Target, a response regulator receiver domain-containing protein from Wenyingzhuangia: MNNKHKILYVDDEKINRTIFEIVFASKYDIFIASDGYEGLNILDENPDILIVISDMSMPGLNGIEFIEKAKEAHPLKKYYMLSGFQITPEIETKIENGLILKYFEKPLNKQEIETEIEKHN

Starting design, a minibinder of 91 residues: MLKKYIEKAIKKLEKYIKENGDPDDSDKEFLKFLKKFKKVIEENKEEGLKFLKKFANFYFRQNGQDEIAEEFIEGIENGDVEEVFKKYFLQ

A model of the two together, with the target as the first chain:
């Protein structure tokens, strides 16, 4: 039986997805999506994924749009952003309103993300 | 040649893990990177160098070694990738 937390990571760049897997797959059960629609499908098919981390800049659904749709369908999952861009007032509002629990900056920080994940489980 | 140095790094790290263990999995994670890097750069040098750049940025900045990250990335961009790889990954 697998006691690992299940995490969905959504990012349109293959290198970013690969690094995330290298860093976290020994400790967590990692699911990967290359866009927001694939991410939504994975969440629908895997209700035990409780932790969702998304890049901001993606074609199609951007990270905010993806998380909004995902939270509408899955309101109890925990949503985070991992982005190479500085936080904006719009993103700060989404955190204040509870859409996004935390905004992480790239390059990813393994301990920061693990601490946040373990805090909420 | 860069491939030769990657292979040396893999063998050295495999030996180190066998002899000393890897209680926090950090050496196994780095080994996984080295093996993936070898495959990617063999298939496409430009993609391999992009991968190395992004991983080095994560790896060194996570350890508070921002100046090393900058030197490593600059070395890749200036065509000195073998020198920075040897200096920081093949001690």
């Amino acid at each position: 039986m697998n006691n690992k937390h299940k995490i969905l990571y959504v990012d349109d760049e293959k290198i970013n997805r690969t690094i995330f897997e290298i860093v976290f797959a020994s400790k967590y059960d990692i699911f990967i999506a290359s866009d927001g629609y694939e991410g939504l499908n994975i969440l629908d098919e895997n209700p035990d994924i409780l932790i969702v981390i998304s890049d901001m800049s993606m074609p199609g659904l951007n990270g905010i749009e993806f998380i909004e749709k995902a939270k509408e369908a899955h309101p109890l999952k925990k949503y985070y952003m991992l982005s190479g861009f500085q936080i904006t007032p719009e993103i700060e509002t989404k955190i204040e309103n509870g859409l996004i629990l935390k905004y992480f900056e790239k390059p990813l920080n393994k301990q920061e993300i693990e601490t946040e994940i373990e805090k909420h489980n | 040649m860069l491939k030769k140095y990657i292979e040396k790094a893999i063998k050295k790290l495999e030996k180190y893990i066998k002899e000393n263990g890897d209680p926090d999995d950090s050496d196994k994670e780095f080994l996984k990177f080295l093996k993936k890097f070898k495959k990617v750069i063999e298939e496409n040098k430009e993609e391999g160098l992009k991968f190395l750049k992004k991983f080095a940025n994560f790896y060194f900045r996570q350890n508070g070694q921002d100046e090393i990250a900058e030197e490593f990335i600059e070395g890749i961009e200036n065509g000195d990738v073998e020198e920075v790889f040897k200096k920081y990954f093949l001690q």

The site on the target combines a largely nonpolar helical face (Ile15, Asn16, Thr18, Ile19, Ile22, Val23 and Ser26), the loop residues Glu13, Pro107, Leu108 and Asn109, and the helical Lys110 and Gln111. The starting binder meets it with helix 2 (Glu29, Lys32 and Lys36) and helix 3 (Phe51, Lys54, Phe58, Arg61 and Gln62). Nothing here was measured: all structures and outcomes come from computer prediction. Each mutant carries one edit to the binder and is compared with the running best, initially the starting design.

## Asn57Phe

What happens when Asn57Phe puts an aromatic ring on helix 3? Predicted binding is weaker. Asparagine only grazes the target's Pro107, whereas phenylalanine rests against it. Rings often pair well with proline, so the added contact does not explain the decline. The starting design remains the running best.

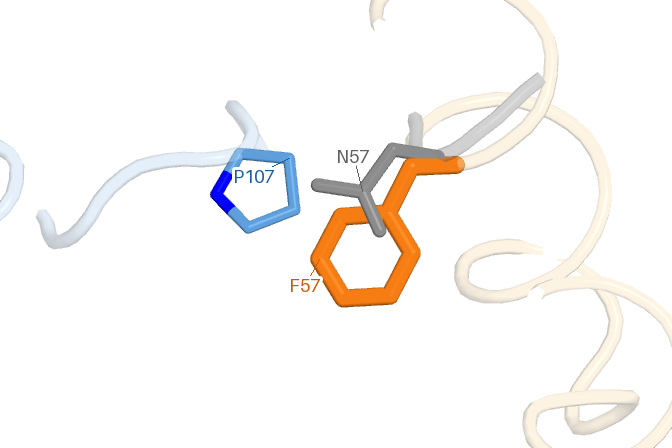
Asn57Phe beside the target's Pro107, with the old side chain in gray, the new one in orange and target residues in blue. In every panel, a dashed line is a polar contact in that particular model; the text goes by what most predictions agree on, which may be fewer bonds.

## Glu47Arg

How does the charge reversal Glu47Arg fare? It is predicted to impair binding severely, and is dropped. The glutamate, on helix 3, just brushes the target's Ile15, and with arginine the model cannot place the binder reliably. A long, positive side chain may be unwelcome near the target's Lys14, though there are no dependable contacts to confirm this.

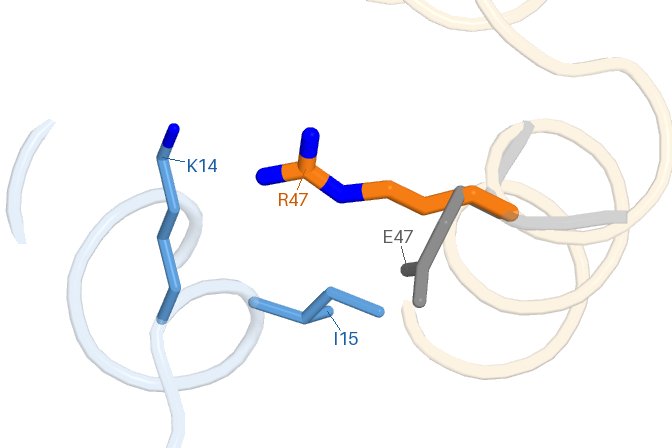
Glu47Arg, laid onto the earlier design's pose, with the target's Lys14 and Ile15.

## Ile41Asp

What does Ile41Asp do in helix 2? The modelled interface deteriorates, so isoleucine stays. Neither residue makes lasting contact with the target, yet the binder's Gln62 loses its hydrogen bond to the backbone of the target's Lys110. Aspartate is charged and a poor helix former, so it may disturb the fold that holds the contact residues in place.

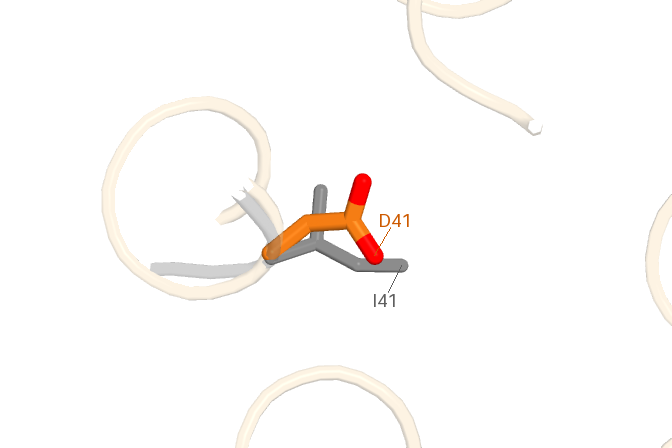
Ile41Asp, with no target residue close enough to be drawn.

## Phe33Ile

What comes of exchanging one nonpolar side chain for another in Phe33Ile? Predicted affinity decreases sharply, and the edit is discarded. The phenylalanine, in helix 2, only skims the target's Ile22, and the mutant has no trustworthy docked position. So faint a contact hardly accounts for the result. Isoleucine branches right next to the backbone and may fit awkwardly at this point in the helix.

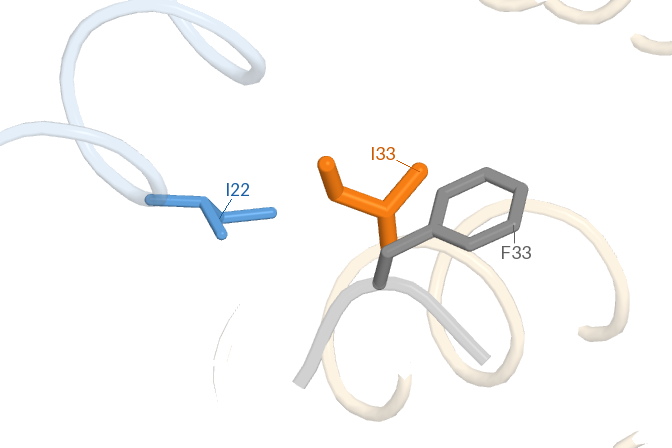
Phe33Ile near the target's Ile22.

## Lys36Glu

How does the design respond to Lys36Glu, a charge reversal in helix 2? The modelled interface improves, and this mutant becomes the running best. Lysine and glutamate both lie against the target's Thr18, and no new salt bridge appears, so the contacts leave the gain unexplained. One possibility is that shedding a positive charge helps in a helix already rich in lysine.

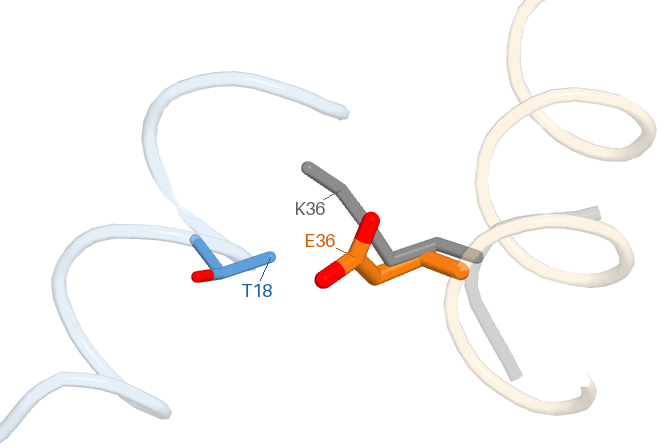
Lys36Glu beside the target's Thr18.

## Phe58Tyr

What does the added hydroxyl of Phe58Tyr change? Predicted binding is stronger, and the edit is carried forward alongside Lys36Glu. The ring, on helix 3, sits against the target's Val23 and Leu108 both before and after. The difference appears at the binder's Glu29, which now leans on the target's Ile22 and Val23. Tyrosine seems to preserve the nonpolar fit while letting helix 2 settle more closely.

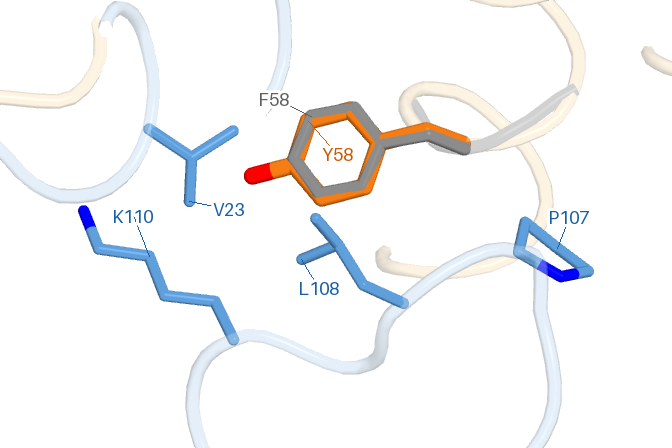
Phe58Tyr with the target's Val23, Pro107, Leu108 and Lys110.

## Phe51Trp

What is the effect of enlarging a ring in helix 3 with Phe51Trp? Predicted affinity decreases, and phenylalanine is retained. It covers the target's Ile15, Thr18, Ile19 and Ile22, whereas tryptophan keeps Ile15 and Thr18 but trades Ile19 and Ile22 for Lys14. The binder's Glu36 also comes away from Thr18, and its Lys50 from Ile15. The larger ring probably fits this nonpolar patch poorly and displaces its neighbors.

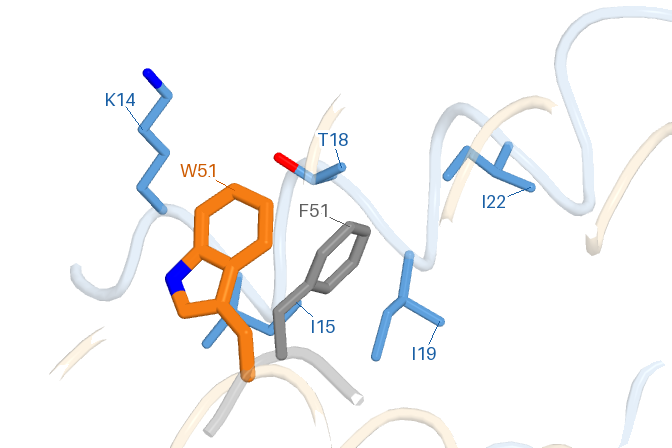
Phe51Trp with the target's Lys14, Ile15, Thr18, Ile19 and Ile22.

## Lys54Tyr

Where does Lys54Tyr leave the design? Predicted binding is essentially unchanged, so the running best keeps lysine. From helix 3, that lysine forms a salt bridge with the target's Glu13, lies along Ile15 and hydrogen bonds to Asn16. Tyrosine touches the same residues and hydrogen bonds to Glu13, while the binder's Lys50 takes over the salt bridge. This rearrangement may make up for what is lost.

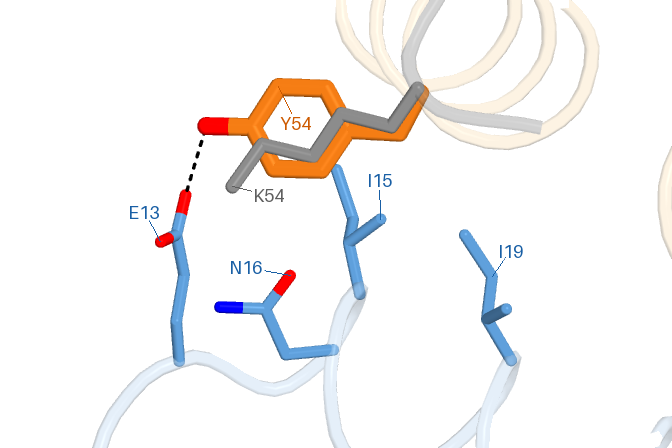
Lys54Tyr with the target's Glu13, Ile15, Asn16 and Ile19.

## Glu47Trp

What does Glu47Trp bring to helix 3? It is predicted to impair binding and is not adopted. Glutamate scarcely reaches the target's Ile15, while tryptophan presses against both Lys14 and Ile15, so more contact again fails to help. Arginine and tryptophan both add bulk and remove a negative charge near Lys14, and either change could underlie their results.

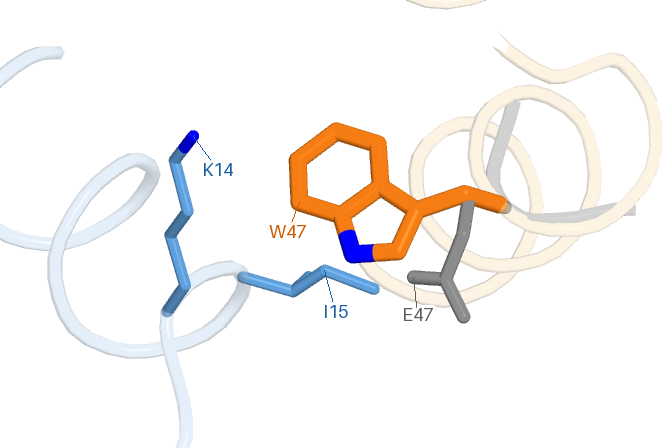
Glu47Trp beside the target's Lys14 and Ile15.

## Tyr58His

How does a different ring perform in Tyr58His? The modelled interface deteriorates markedly, and tyrosine stays. Histidine still meets the target's Val23 and Leu108 and even adds a hydrogen bond to the Leu108 backbone, but the binder's Glu29 loses touch with the target's Ile22. A smaller, more polar ring probably covers this nonpolar spot less well than either phenylalanine or tyrosine.

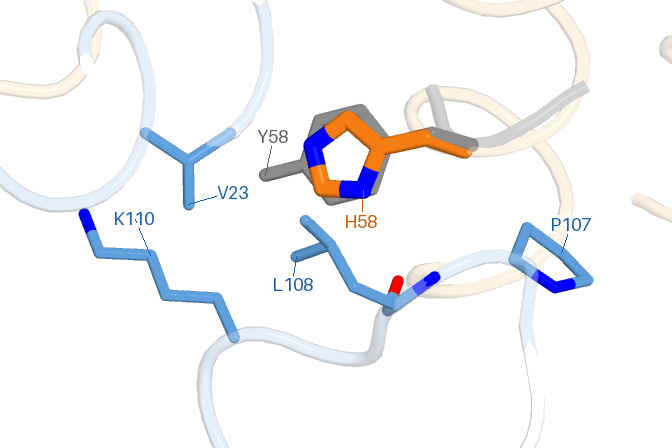
Tyr58His with the target's Val23, Pro107, Leu108 and Lys110.

## Gln62Asn

What follows from shortening an amide side chain on helix 3 with Gln62Asn? Predicted affinity increases, and the edit joins the running best. Glutamine rests on the target's Asn109 and hydrogen bonds to the backbone of Lys110. Asparagine gives up the Asn109 contact but hydrogen bonds to the backbone at both Leu108 and Lys110. An amide can donate and accept hydrogen bonds, and the shorter reach appears to line it up better with this stretch.

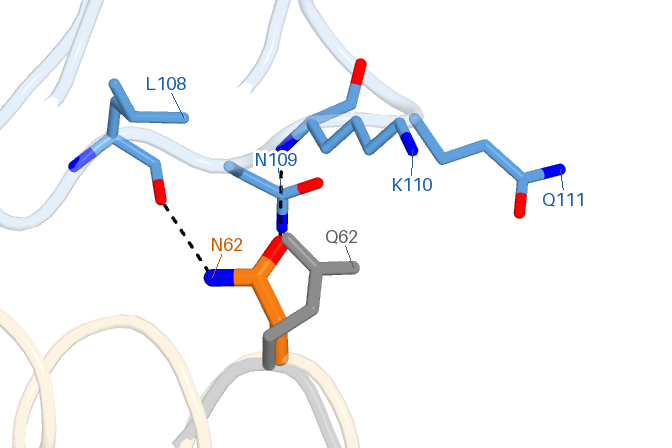
Gln62Asn with the target's Leu108, Asn109, Lys110 and Gln111.

## Ile41Val

Does Ile41Val make a difference in helix 2? Predicted affinity holds about level, and the edit is not kept. Like isoleucine, valine has no persistent contact with the target. Taken with the aspartate mutant, this suggests that the position supports the binder's own fold, where nonpolar character matters more than exact size.

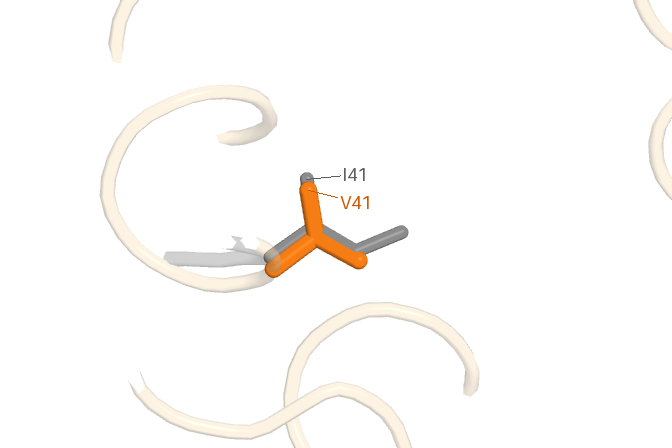
Ile41Val, with no target residue near enough to appear.

## Glu67Asp

What about Glu67Asp, over in helix 4? The modelled interface is much the same, and the running best stands. Neither side chain engages the target in any lasting way, and the negative charge is preserved, so there is little reason to expect a shift.

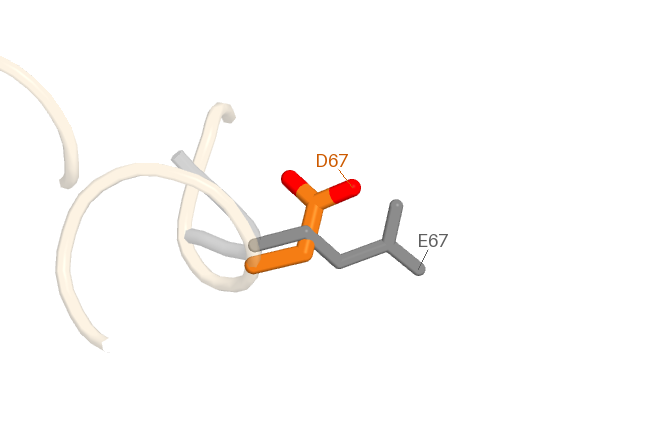
Glu67Asp, with no target residue within drawing range.

## Phe33Ala

What happens when Phe33Ala cuts the side chain back to a methyl group? Predicted binding hardly moves, and the edit is left out. Alanine, like phenylalanine, has only a glancing contact with the target's Ile22, although the binder's Phe51 slips off the target's Thr18. The ring thus looks dispensable. The trouble with isoleucine more likely came from its branched shape, which helix-friendly alanine lacks.

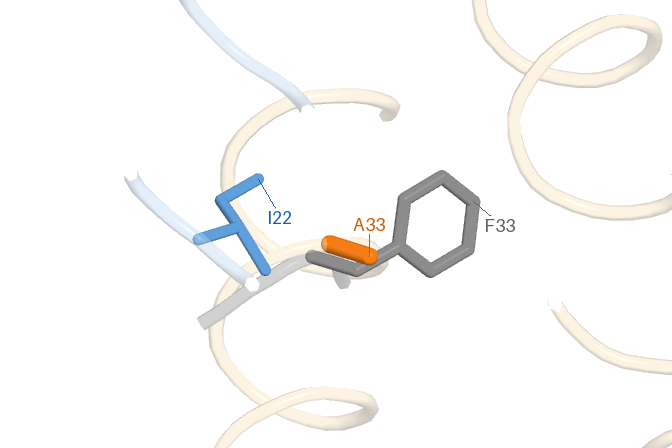
Phe33Ala near the target's Ile22.

## Glu29Trp

How does Glu29Trp play out in helix 2? Predicted binding is far weaker, so glutamate remains. Its carbon chain lies against the target's Ile22 and Val23, while its carboxylate forms a salt bridge with Lys110. With tryptophan, the model finds no convincing arrangement of the complex. Losing the charge pair and crowding the interface are both plausible causes, and this mutant cannot separate them.

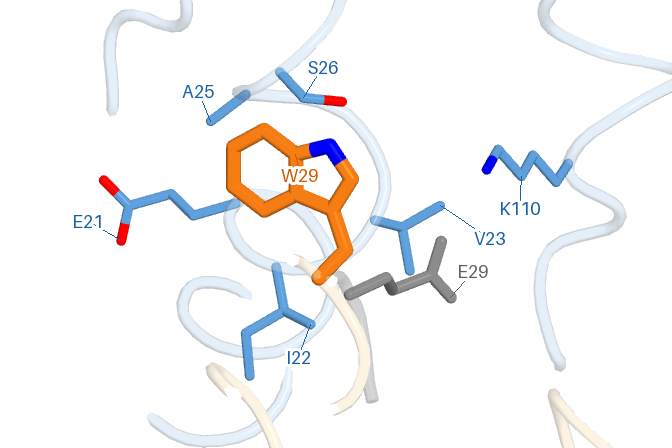
Glu29Trp, laid onto the earlier design's pose, with the target's Glu21, Ile22, Val23, Ala25, Ser26 and Lys110.

## Glu36Ile

What does the nonpolar side chain of Glu36Ile do? It leaves predicted affinity about where it was, and the running best keeps glutamate. Isoleucine maintains the contact with the target's Thr18 and extends to Ile22. Since an uncharged residue serves about as well, the earlier gain at this position may owe more to removing lysine than to adding a negative charge.

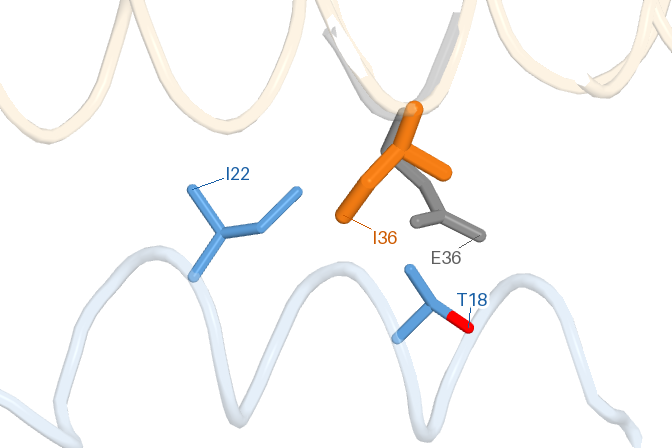
Glu36Ile with the target's Thr18 and Ile22.

## Asp25Arg

What results from Asp25Arg, a charge reversal in a binder loop? The modelled interface shows no clear change, and the edit is not taken up. Aspartate makes only marginal contact with the target's Ser26, whereas arginine hydrogen bonds to its backbone. A bond at the rim, made by a flexible side chain in competition with water, may be worth little.

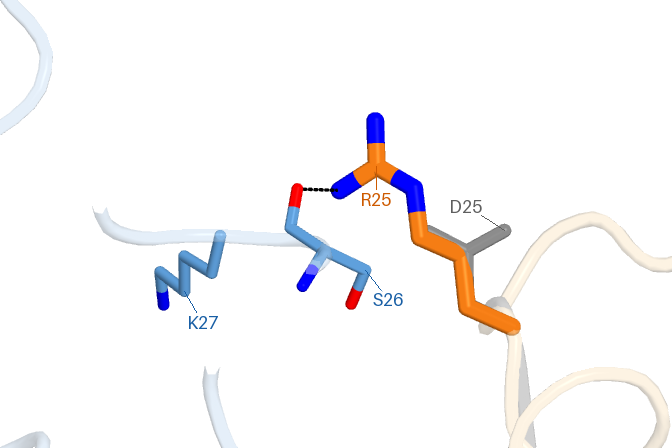
Asp25Arg with the target's Ser26 and Lys27.

## The overall best

The best design carries Lys36Glu, Phe58Tyr and Gln62Asn. Its interface is modelled with confidence, and its predicted binding is far stronger than that of the starting design.

Final sequence: MLKKYIEKAIKKLEKYIKENGDPDDSDKEFLKFLKEFKKVIEENKEEGLKFLKKFANYYFRNNGQDEIAEEFIEGIENGDVEEVFKKYFLQ

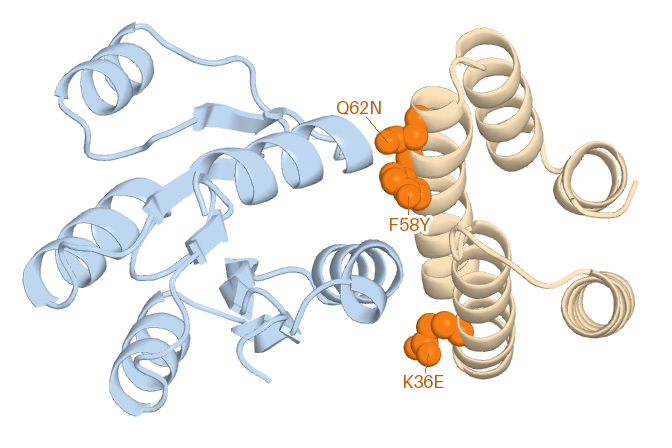
The whole final complex, with the target in pale blue, the binder in pale orange and the side chains that differ from the start as orange spheres.

## What this target wants from a binder

The predictions favor well-fitted aromatic rings on the binder's helix 3. Position 51 prefers phenylalanine to tryptophan over the target's Ile15, Thr18 and Ile19. At position 58, against the target's Val23 and Leu108, tyrosine does best and histidine worst. The binder's Lys32, Lys50, Phe55 and Asn57 fill out the contact surface, meeting the target's Ile22, Ile15, Ile19 and Pro107 respectively.

Around these, the model favors polar groups with the charge and reach to suit their partners: glutamate at binder position 29 for the target's Lys110, and asparagine at 62 for the backbone of Leu108 and Lys110. Position 54 accepts lysine or tyrosine, both able to engage the target's Glu13 and Ile15. At position 36, facing the target's Thr18, glutamate is preferred to lysine, and isoleucine does about as well as glutamate.

The predictions argue against bulky replacements at binder positions 29, 47, 51 and 57, against isoleucine at 33, and against aspartate in place of a nonpolar residue at 41. Extra contacts or hydrogen bonds alone do not reliably raise predicted affinity, so each edit is best judged along with its effect on the surrounding interface.